# Nanobody interface with a putative gamma-glutamylcyclotransferase

This site on a putative gamma-glutamylcyclotransferase from Actinomycetes mixes charged side chains, nonpolar surface and exposed backbone. A binder has to pair the charges, cover the nonpolar parts and replace any hydrogen bonds to water that it displaces. The binder here is a 119-residue nanobody. All structures and binding outcomes are in silico predictions from a model of the interface, not measurements.

Target sequence: MPLFVYGTLCFEEVLGALLGRVPCAEPAALAGWRAAALARRPYPGLVPAPGGLARGCLLRGLTPEECAVLDAFEGAEYTMRAVAVDGGRAARTYVWCGGDVLAEDWDAERYAERVIAAYGR

Starting nanobody: EVQLVESGGGLVKPGGSLRLSCAASGFTFSYTTMAWFRQAPGKEREFVSKIYGDGPTRYADSVKGRFTISRDNAKNSLYLQMNSLRAEDTAVYYCARVYIRDDELKKIWGQGTLVTVSS

Backbone model:
Amino acid sequence: MPLFVYGTLCFEEVLGALLGRVPCAEPAALAGWRAAALARRPYPGLVPAPGGLARGCLLRGLTPEECAVLDAFEGAEYTMRAVAVDGGRAARTYVWCGGDVLAEDWDAERYAERVIAAYGR
Amino acid sequence: EVQLVESGGGLVKPGGSLRLSCAASGFTFSYTTMAWFRQAPGKEREFVSKIYGDGPTRYADSVKGRFTISRDNAKNSLYLQMNSLRAEDTAVYYCARVYIRDDELKKIWGQGTLVTVSS
Repeated sequence: MPLFVYGTLCFEEVLGALLGRVPCAEPAALAGWRAAALARRPYPGLVPAPGGLARGCLLRGLTPEECAVLDAFEGAEYTMRAVAVDGGRAARTYVWCGGDVLAEDWDAERYAERVIAAYGR
Repeated sequence: EVQLVESGGGLVKPGGSLRLSCAASGFTFSYTTMAWFRQAPGKEREFVSKIYGDGPTRYADSVKGRFTISRDNAKNSLYLQMNSLRAEDTAVYYCARVYIRDDELKKIWGQGTLVTVSS
């Protein structure tokens, strides 16, 4: 089953650093949820949001070993859930089960700027 | 402990070529994203090229078509072939291991090797 990602795992640089390769990915969206900003964290939490939309990517072809790496990277404050993206395509995703959820959505453009900075200085 | 040792720098004329090497130890090289960065006098350290563990490469626009990054996983070695060198390529070149911590990309650096392009 493909993995829906909506935060830092949307970035090839992050996936490459974690897995040693960049999996095949395609754009996708998940209705009824939002990628929320989290207090004092550079990464988002996916939380329920009636009428909301979380934009991201579907990752395909992950091995069991690669899935274990991603599970360890996400840690205890995320849990796996089956979801339907784009109105019906089955996927799994990491859902935030910790605190510190902010009213604003996560700023993916701000994180993209940090990725660019990491390759500068 | 992680060690990265660069070599192959030197003085070369414009239009010339150099091949940089980086010997790596203390981590599983074959799974690791490796990169070259450079720092010219008075400037910030800048990205040159990267290579993922399974081989795909990326380059800064300023070096595309002139520089080629490669790796030999059996020898734990990273290389940078630099062709058609220009004066603006003068810099200390650093081998880097790229990793992630706290959802941020981090780098461990080697000591650097100086490349001077001058007539």

Numbering is sequential along each chain and follows no antibody scheme. At the start, the binder's CDR2 lies along target E12 to V22, CDR3 reaches toward target L18, F73 and Y119, and the framework meets the target's C-terminal end. Each round edits the best design so far.

## CDR1 and CDR2 beside target E12 and G16

Round 1 changes T to H at position 33 and R to F at position 58. Here the pair lowers predicted binding. Beforehand, binder T33 hydrogen-bonds to the backbone of target G16, and binder R58 forms a salt bridge with target E12. Phenylalanine cannot supply that charge, but the variant has no reliable pose and neither edit can be singled out.

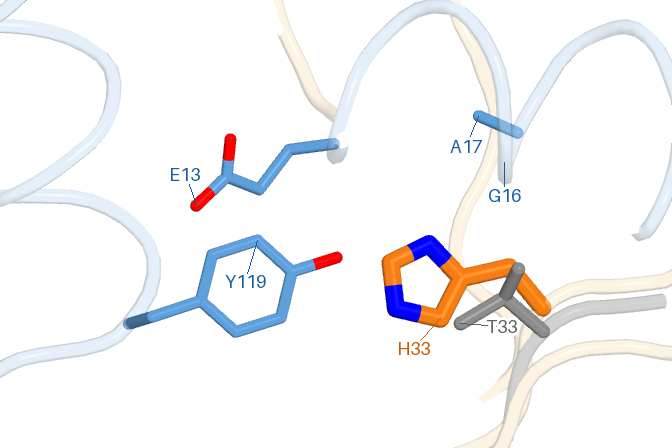
T to H at position 33, with the old side chain gray, the new one orange, and target E13, G16, A17 and Y119 blue. Only one of the repeated predictions is pictured each time, with dashes for its possible hydrogen bonds; the text follows the consensus of the predictions, so the two can differ.

Round 2 gives the variant with Y to H at position 52, which is predicted to bind the target worse. Binder Y52 hydrogen-bonds to target E12 and rests against target E12, G16 and V22. The smaller histidine may be unable to span that surface, though its placement is uncertain. The starting design stays in place.

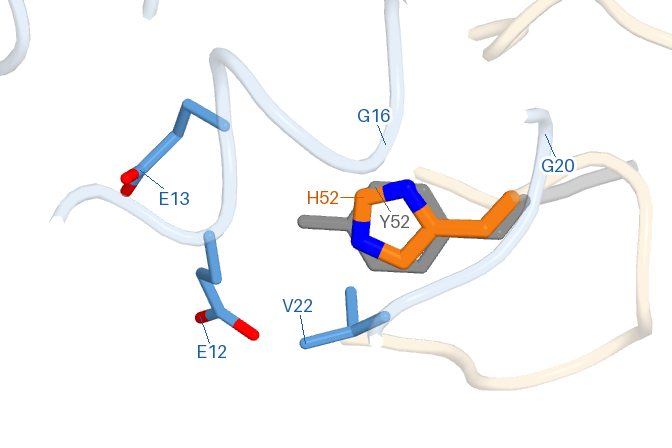
Y to H at position 52, near target E12, G16 and V22.

## CDR3 and CDR1 around target F73 and L18

In round 3, the form with D to K at position 103 grips the target far more tightly in the model. Binder D103 touches target T8, Y43 and F73, with hydrogen bonds to target T8 and Y111. The lysine keeps the Y43 and F73 packing and adds target E74, through packing, a salt bridge and a hydrogen bond to its backbone.

A positive charge probably suits this acidic neighbor much better than a negative one. The gain comes even though binder E44 and E104 lose their salt bridges to target R121 and R114. K103 is carried forward.

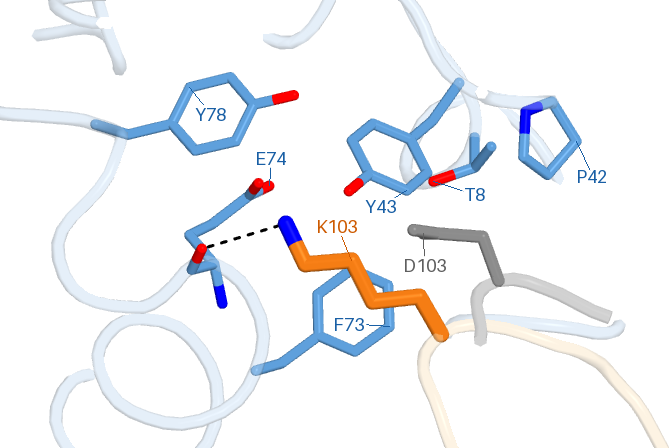
D to K at position 103, near target T8, Y43, F73 and E74.

Round 4 changes I to F at position 100, and the computed verdict is destabilizing for binding. Binder I100 sits against a nonpolar patch of target V14, A17, L18 and F73. Phenylalanine loses A17, and binder G53 loses its backbone hydrogen bond with target G20. A flat ring seems to fit less well than a branched chain, although both are hydrophobic.

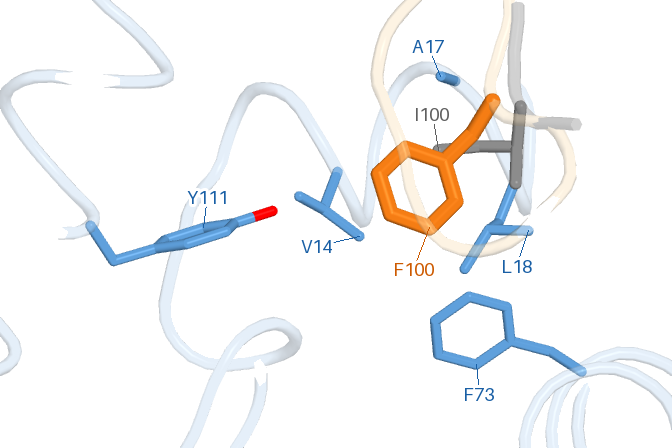
I to F at position 100, near target V14, A17, L18 and F73.

In round 5, with Y to W at position 31 and R to W at position 58, the modelled complex seems more loosely bound. Binder Y31 only grazes target G20, whereas W31 makes a backbone hydrogen bond with it and lies against target L19, E65, E66 and V69. Binder position 58, however, gives up its salt bridge to target E12 and its packing against target R121. That loss may outweigh the added surface, but the edits are not separated, and both are dropped.

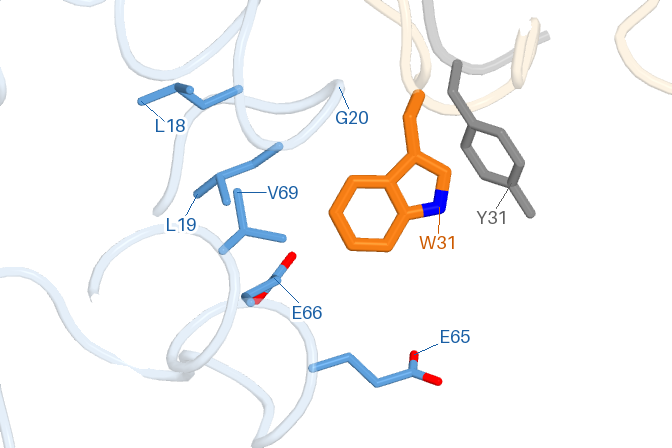
Y to W at position 31, near target L19, G20, E65, E66 and V69.

In round 6, the predicted effect of I to E at position 100 on binding is detrimental. The glutamate still touches target L18 and F73 but loses target V14 and A17. Placing a carboxylate on nonpolar surface probably carries a desolvation cost, and a restored salt bridge from binder E104 to target R114 does not rescue the variant.

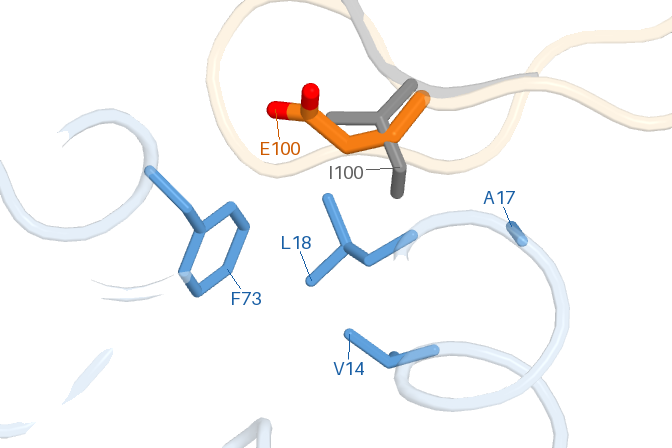
I to E at position 100, near target V14, A17, L18 and F73.

## The target's G20 loop and C-terminal end

Round 7 changes G to A at position 53 and V to T at position 98. Here the edits sharply lower predicted binding. Binder G53 pairs backbone to backbone with target G20, and binder V98 leans on target Y119. No trustworthy pose emerges for the variant. An added methyl may disturb the CDR2 backbone, or a hydroxyl may suit the aromatic contact poorly.

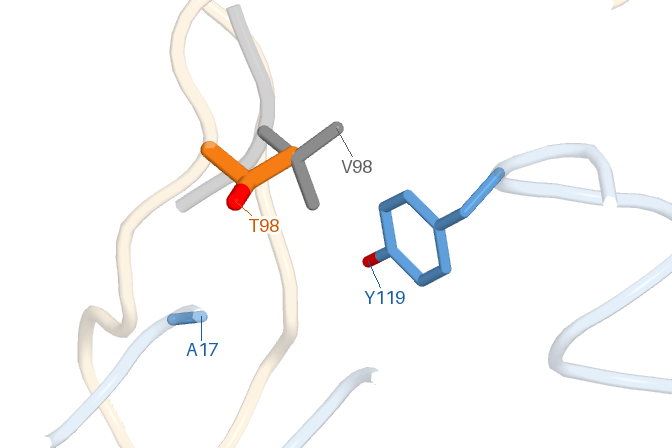
V to T at position 98, near target A17 and Y119.

Round 8 combines Y to K at position 52 with D to H at position 54, and this variant is expected to bind far worse. Binder Y52 covers target E12, G16 and V22, while binder D54 bonds to target G20 through the backbone and touches target R21. Removing the ring, or the acid beside an arginine, could be costly, but the new contacts cannot be assigned.

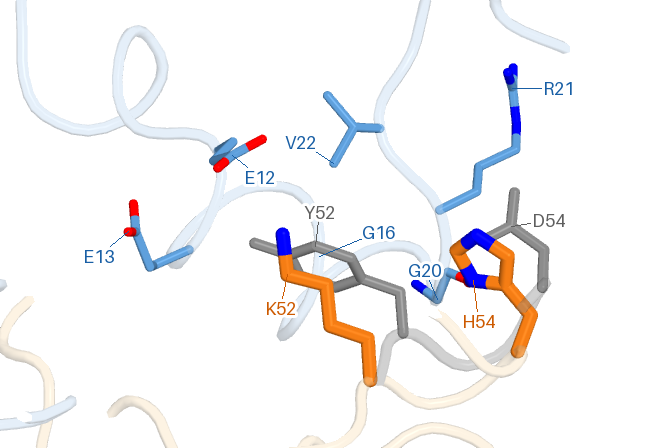
Y to K at position 52 and D to H at position 54, near target E12, G16, G20, R21 and V22.

In round 9, the form with V to L at position 98 is predicted to grip the target more tightly. Both side chains meet target Y119, and the backbone of binder Y99 now hydrogen-bonds to that residue too. The longer leucine may seat CDR3 more favorably. Binder F47 and L105 lose contact with target Y119 and E13 respectively, and binder K103 loses its hydrogen bond to the backbone of target E74. L98 is carried forward.

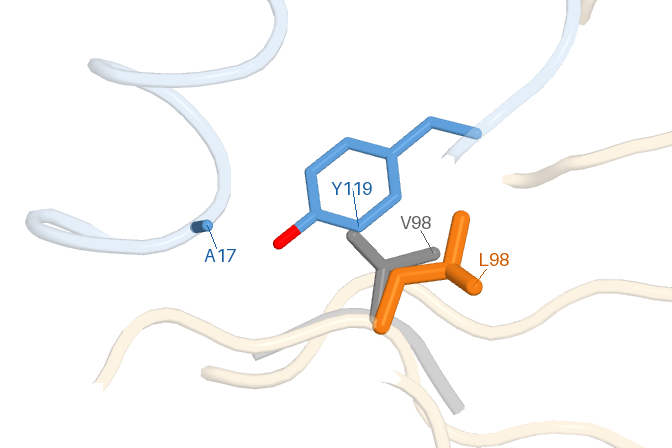
V to L at position 98, near target A17 and Y119.

Round 10 changes T to H at position 33, this time alone, and the computed verdict is strongly destabilizing. Binder T33 now only brushes target G16 and A17, and histidine adds just a faint contact with target E13. These contacts do not explain so large a drop, though there may be too little room for a ring.

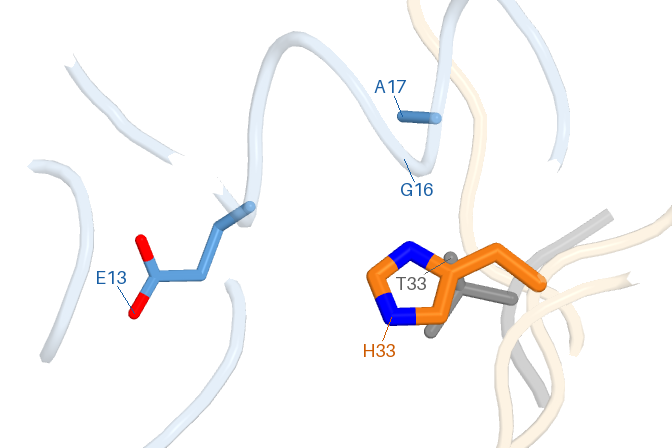
T to H at position 33, near target E13, G16 and A17.

In round 11, with R to H at position 58, the modelled complex seems about as tightly bound. Binder R58 forms a salt bridge with target E12 but also sits near the positive target R121. Histidine hydrogen-bonds to E12 and to the backbone of R121, and rests against that arginine. The new contacts and reduced repulsion plausibly offset the lost bridge. The best design so far keeps R58.

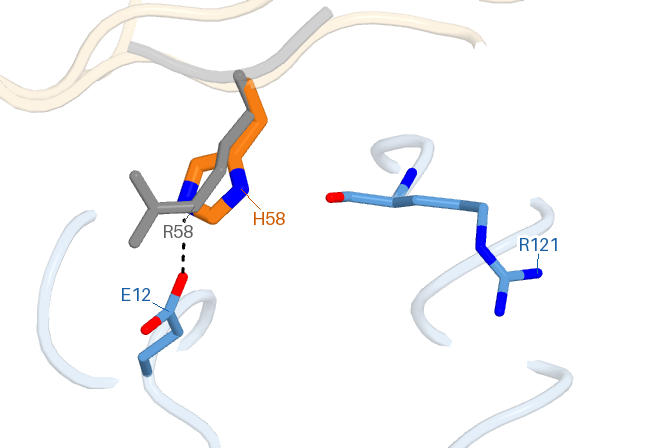
R to H at position 58, near target E12 and R121.

In round 12, the predicted effect of D to G at position 102 with K to T at position 107 is favorable. Binder D102 has no stable target contact, and the glycine just grazes target F73. Binder T107 keeps the lysine's hydrogen bond to the backbone of target A118 but not its packing there, while binder F37 gains contact with target G120. A more flexible loop may help, although neither edit is isolated. Both are carried forward.

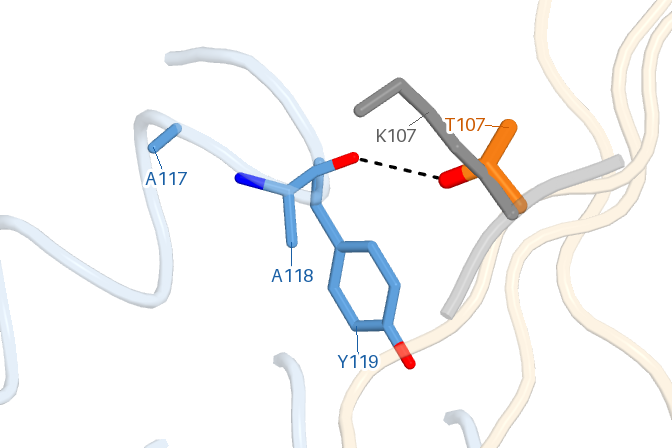
K to T at position 107, near target A117, A118 and Y119.

Round 13 changes G to L at position 53 and K to L at position 106. Here the pair greatly lowers predicted binding. Binder L53 retains the backbone hydrogen bond with target G20 and adds packing there, while binder position 106 only skims target Y119 in either form. The contacts leave the drop unexplained. Strain is one possibility, since glycine allows backbone angles that leucine does not favor.

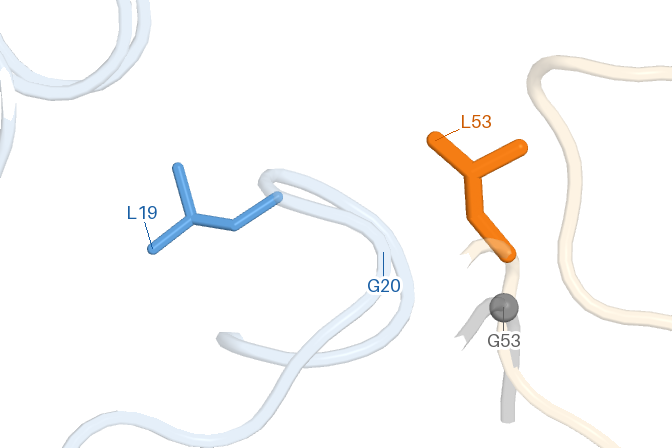
G to L at position 53, near target L19 and G20.

## The nonpolar center and its surroundings

Round 14 gives the variant with I to Y at position 100, which is predicted to bind far worse. Tyrosine keeps target L18 and F73 but loses target V14 and A17. The pose shifts, taking binder F37 off target Y119 and G120, and binder F47 off target G120. The patch apparently cannot take this long, polar-tipped ring without moving the nanobody.

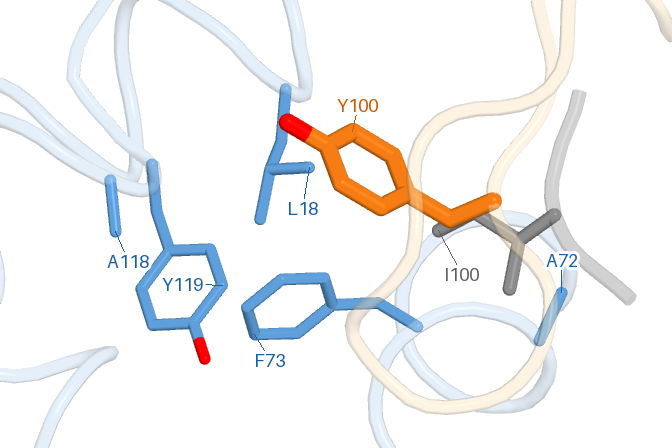
I to Y at position 100, with the old binder laid onto the new pose, near target L18, F73 and Y119.

In round 15, the form with T to S at position 32 and P to S at position 56 grips the target more tightly in the model. Neither binder position makes a lasting target contact before or after, so the contacts offer no explanation. An indirect effect on the shape of CDR1 or CDR2 is possible. Both serines are carried forward.

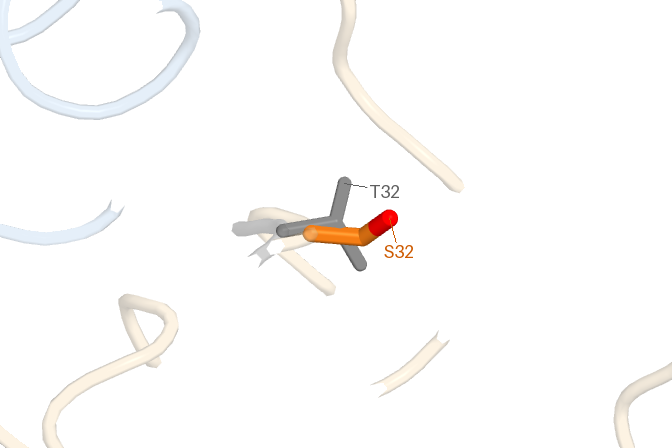
T to S at position 32, with no target residue close enough to be drawn.

Round 16 changes G to S at position 53 and K to V at position 103, and the computed verdict is strongly destabilizing. Valine cannot reproduce the salt bridge from binder K103 to target E74, and serine adds a side chain where binder G53 meets the backbone of target G20. Either could matter, and the variant's pose is too uncertain to show which.

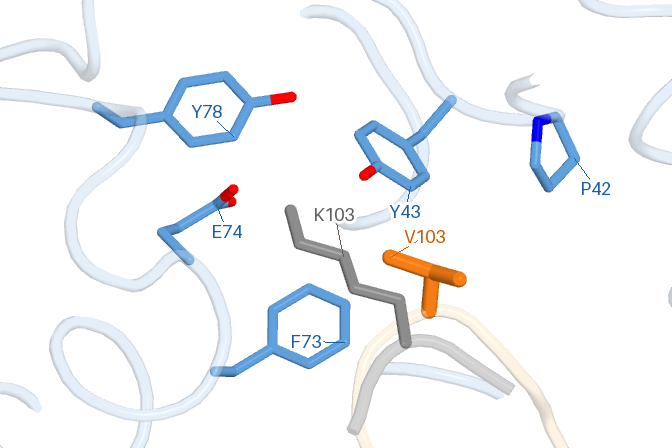
K to V at position 103, with the variant laid onto the earlier design's pose, near target Y43, F73 and E74.

In round 17, with G to F at position 102 and L to T at position 105, the modelled complex seems far more loosely bound. Binder G102 lightly touches target F73, while binder L105 covers target V115, A118 and Y119. The variant cannot be placed reliably. Phenylalanine may crowd the loop, and the shorter, polar threonine may leave the target helix poorly covered.

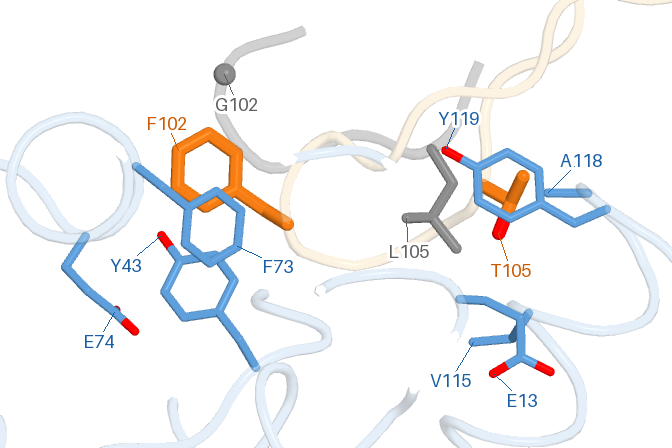
G to F at position 102 and L to T at position 105, laid onto the earlier design's pose, near target F73, V115, A118 and Y119.

In round 18, the predicted effect of Y to M at position 52 with L to F at position 98 is highly detrimental. Methionine keeps target V22 but loses the tyrosine's hydrogen bond to target E12 and its contact with target G16. Binder F98 still meets target Y119, yet binder Y99 loses its backbone bond there and binder L105 leaves target V115. Both edits may contribute, and new polar contacts, including a salt bridge from binder K50 to target E12, do not compensate.

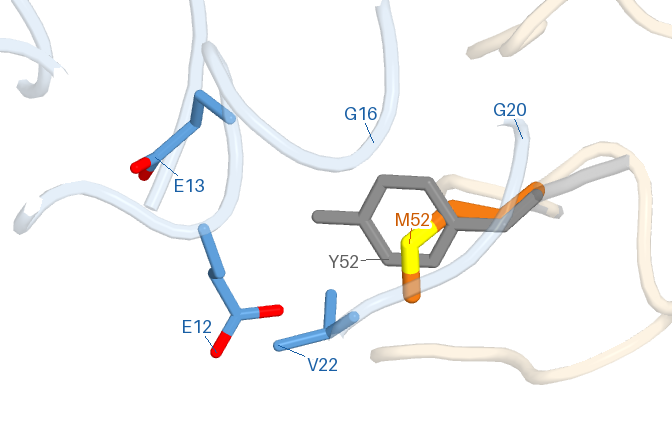
Y to M at position 52, near target E12, G16 and V22.

Round 19 changes T to S at position 33 and L to S at position 98. Here the edits sharply lower predicted binding. Binder T33 makes only glancing contact with target G16 and A17, whereas binder L98 rests on target Y119. Losing that nonpolar contact is a plausible cause, but the edits come together and yield no dependable pose.

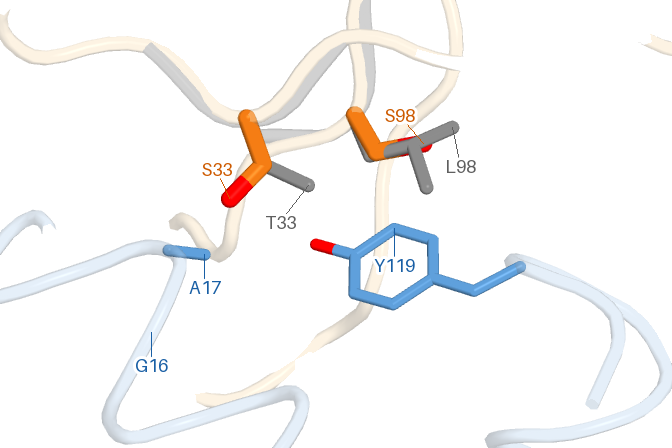
L to S at position 98 and T to S at position 33, laid onto the earlier design's pose, near target G16, A17 and Y119.

## The whole interface

The overall best design comes from round 15 and differs from the start at binder S32, S56, L98, G102, K103 and T107. It is predicted to bind far better than the start, and its interface is modelled with confidence.

Final nanobody: EVQLVESGGGLVKPGGSLRLSCAASGFTFSYSTMAWFRQAPGKEREFVSKIYGDGSTRYADSVKGRFTISRDNAKNSLYLQMNSLRAEDTAVYYCARLYIRGKELKTIWGQGTLVTVSS

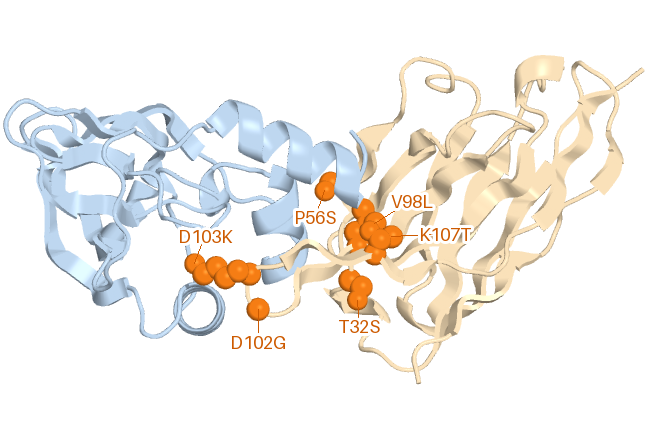
The final complex, with the target pale blue, the binder pale orange and the side chains that differ from the start as orange spheres.

In CDR3, the predictions favor a long, positive side chain at position 103, where lysine pairs with target E74 and gives the largest gain. They also favor aliphatic residues of the right size: isoleucine at 100 against target V14, A17, L18 and F73, and leucine at 98 against target Y119. Binder L105 covers the adjoining helix surface, though it is never edited alone. Binder G102 with T107, and S32 with S56, are supported only as pairs.

In CDR2, the predictions favor tyrosine at 52, which offers both a ring and a hydrogen bond, and a partner for target E12 at 58, where arginine and histidine fare about equally. Glycine is the cautious choice at 53, since every variant replacing it fares far worse, always alongside another edit.

The predictions argue against rings or an acid at binder position 100, histidine at 33 and, less certainly, small polar residues at 98 or 105. Across this site, they favor matching shape and charge over simply adding bulk or contacts.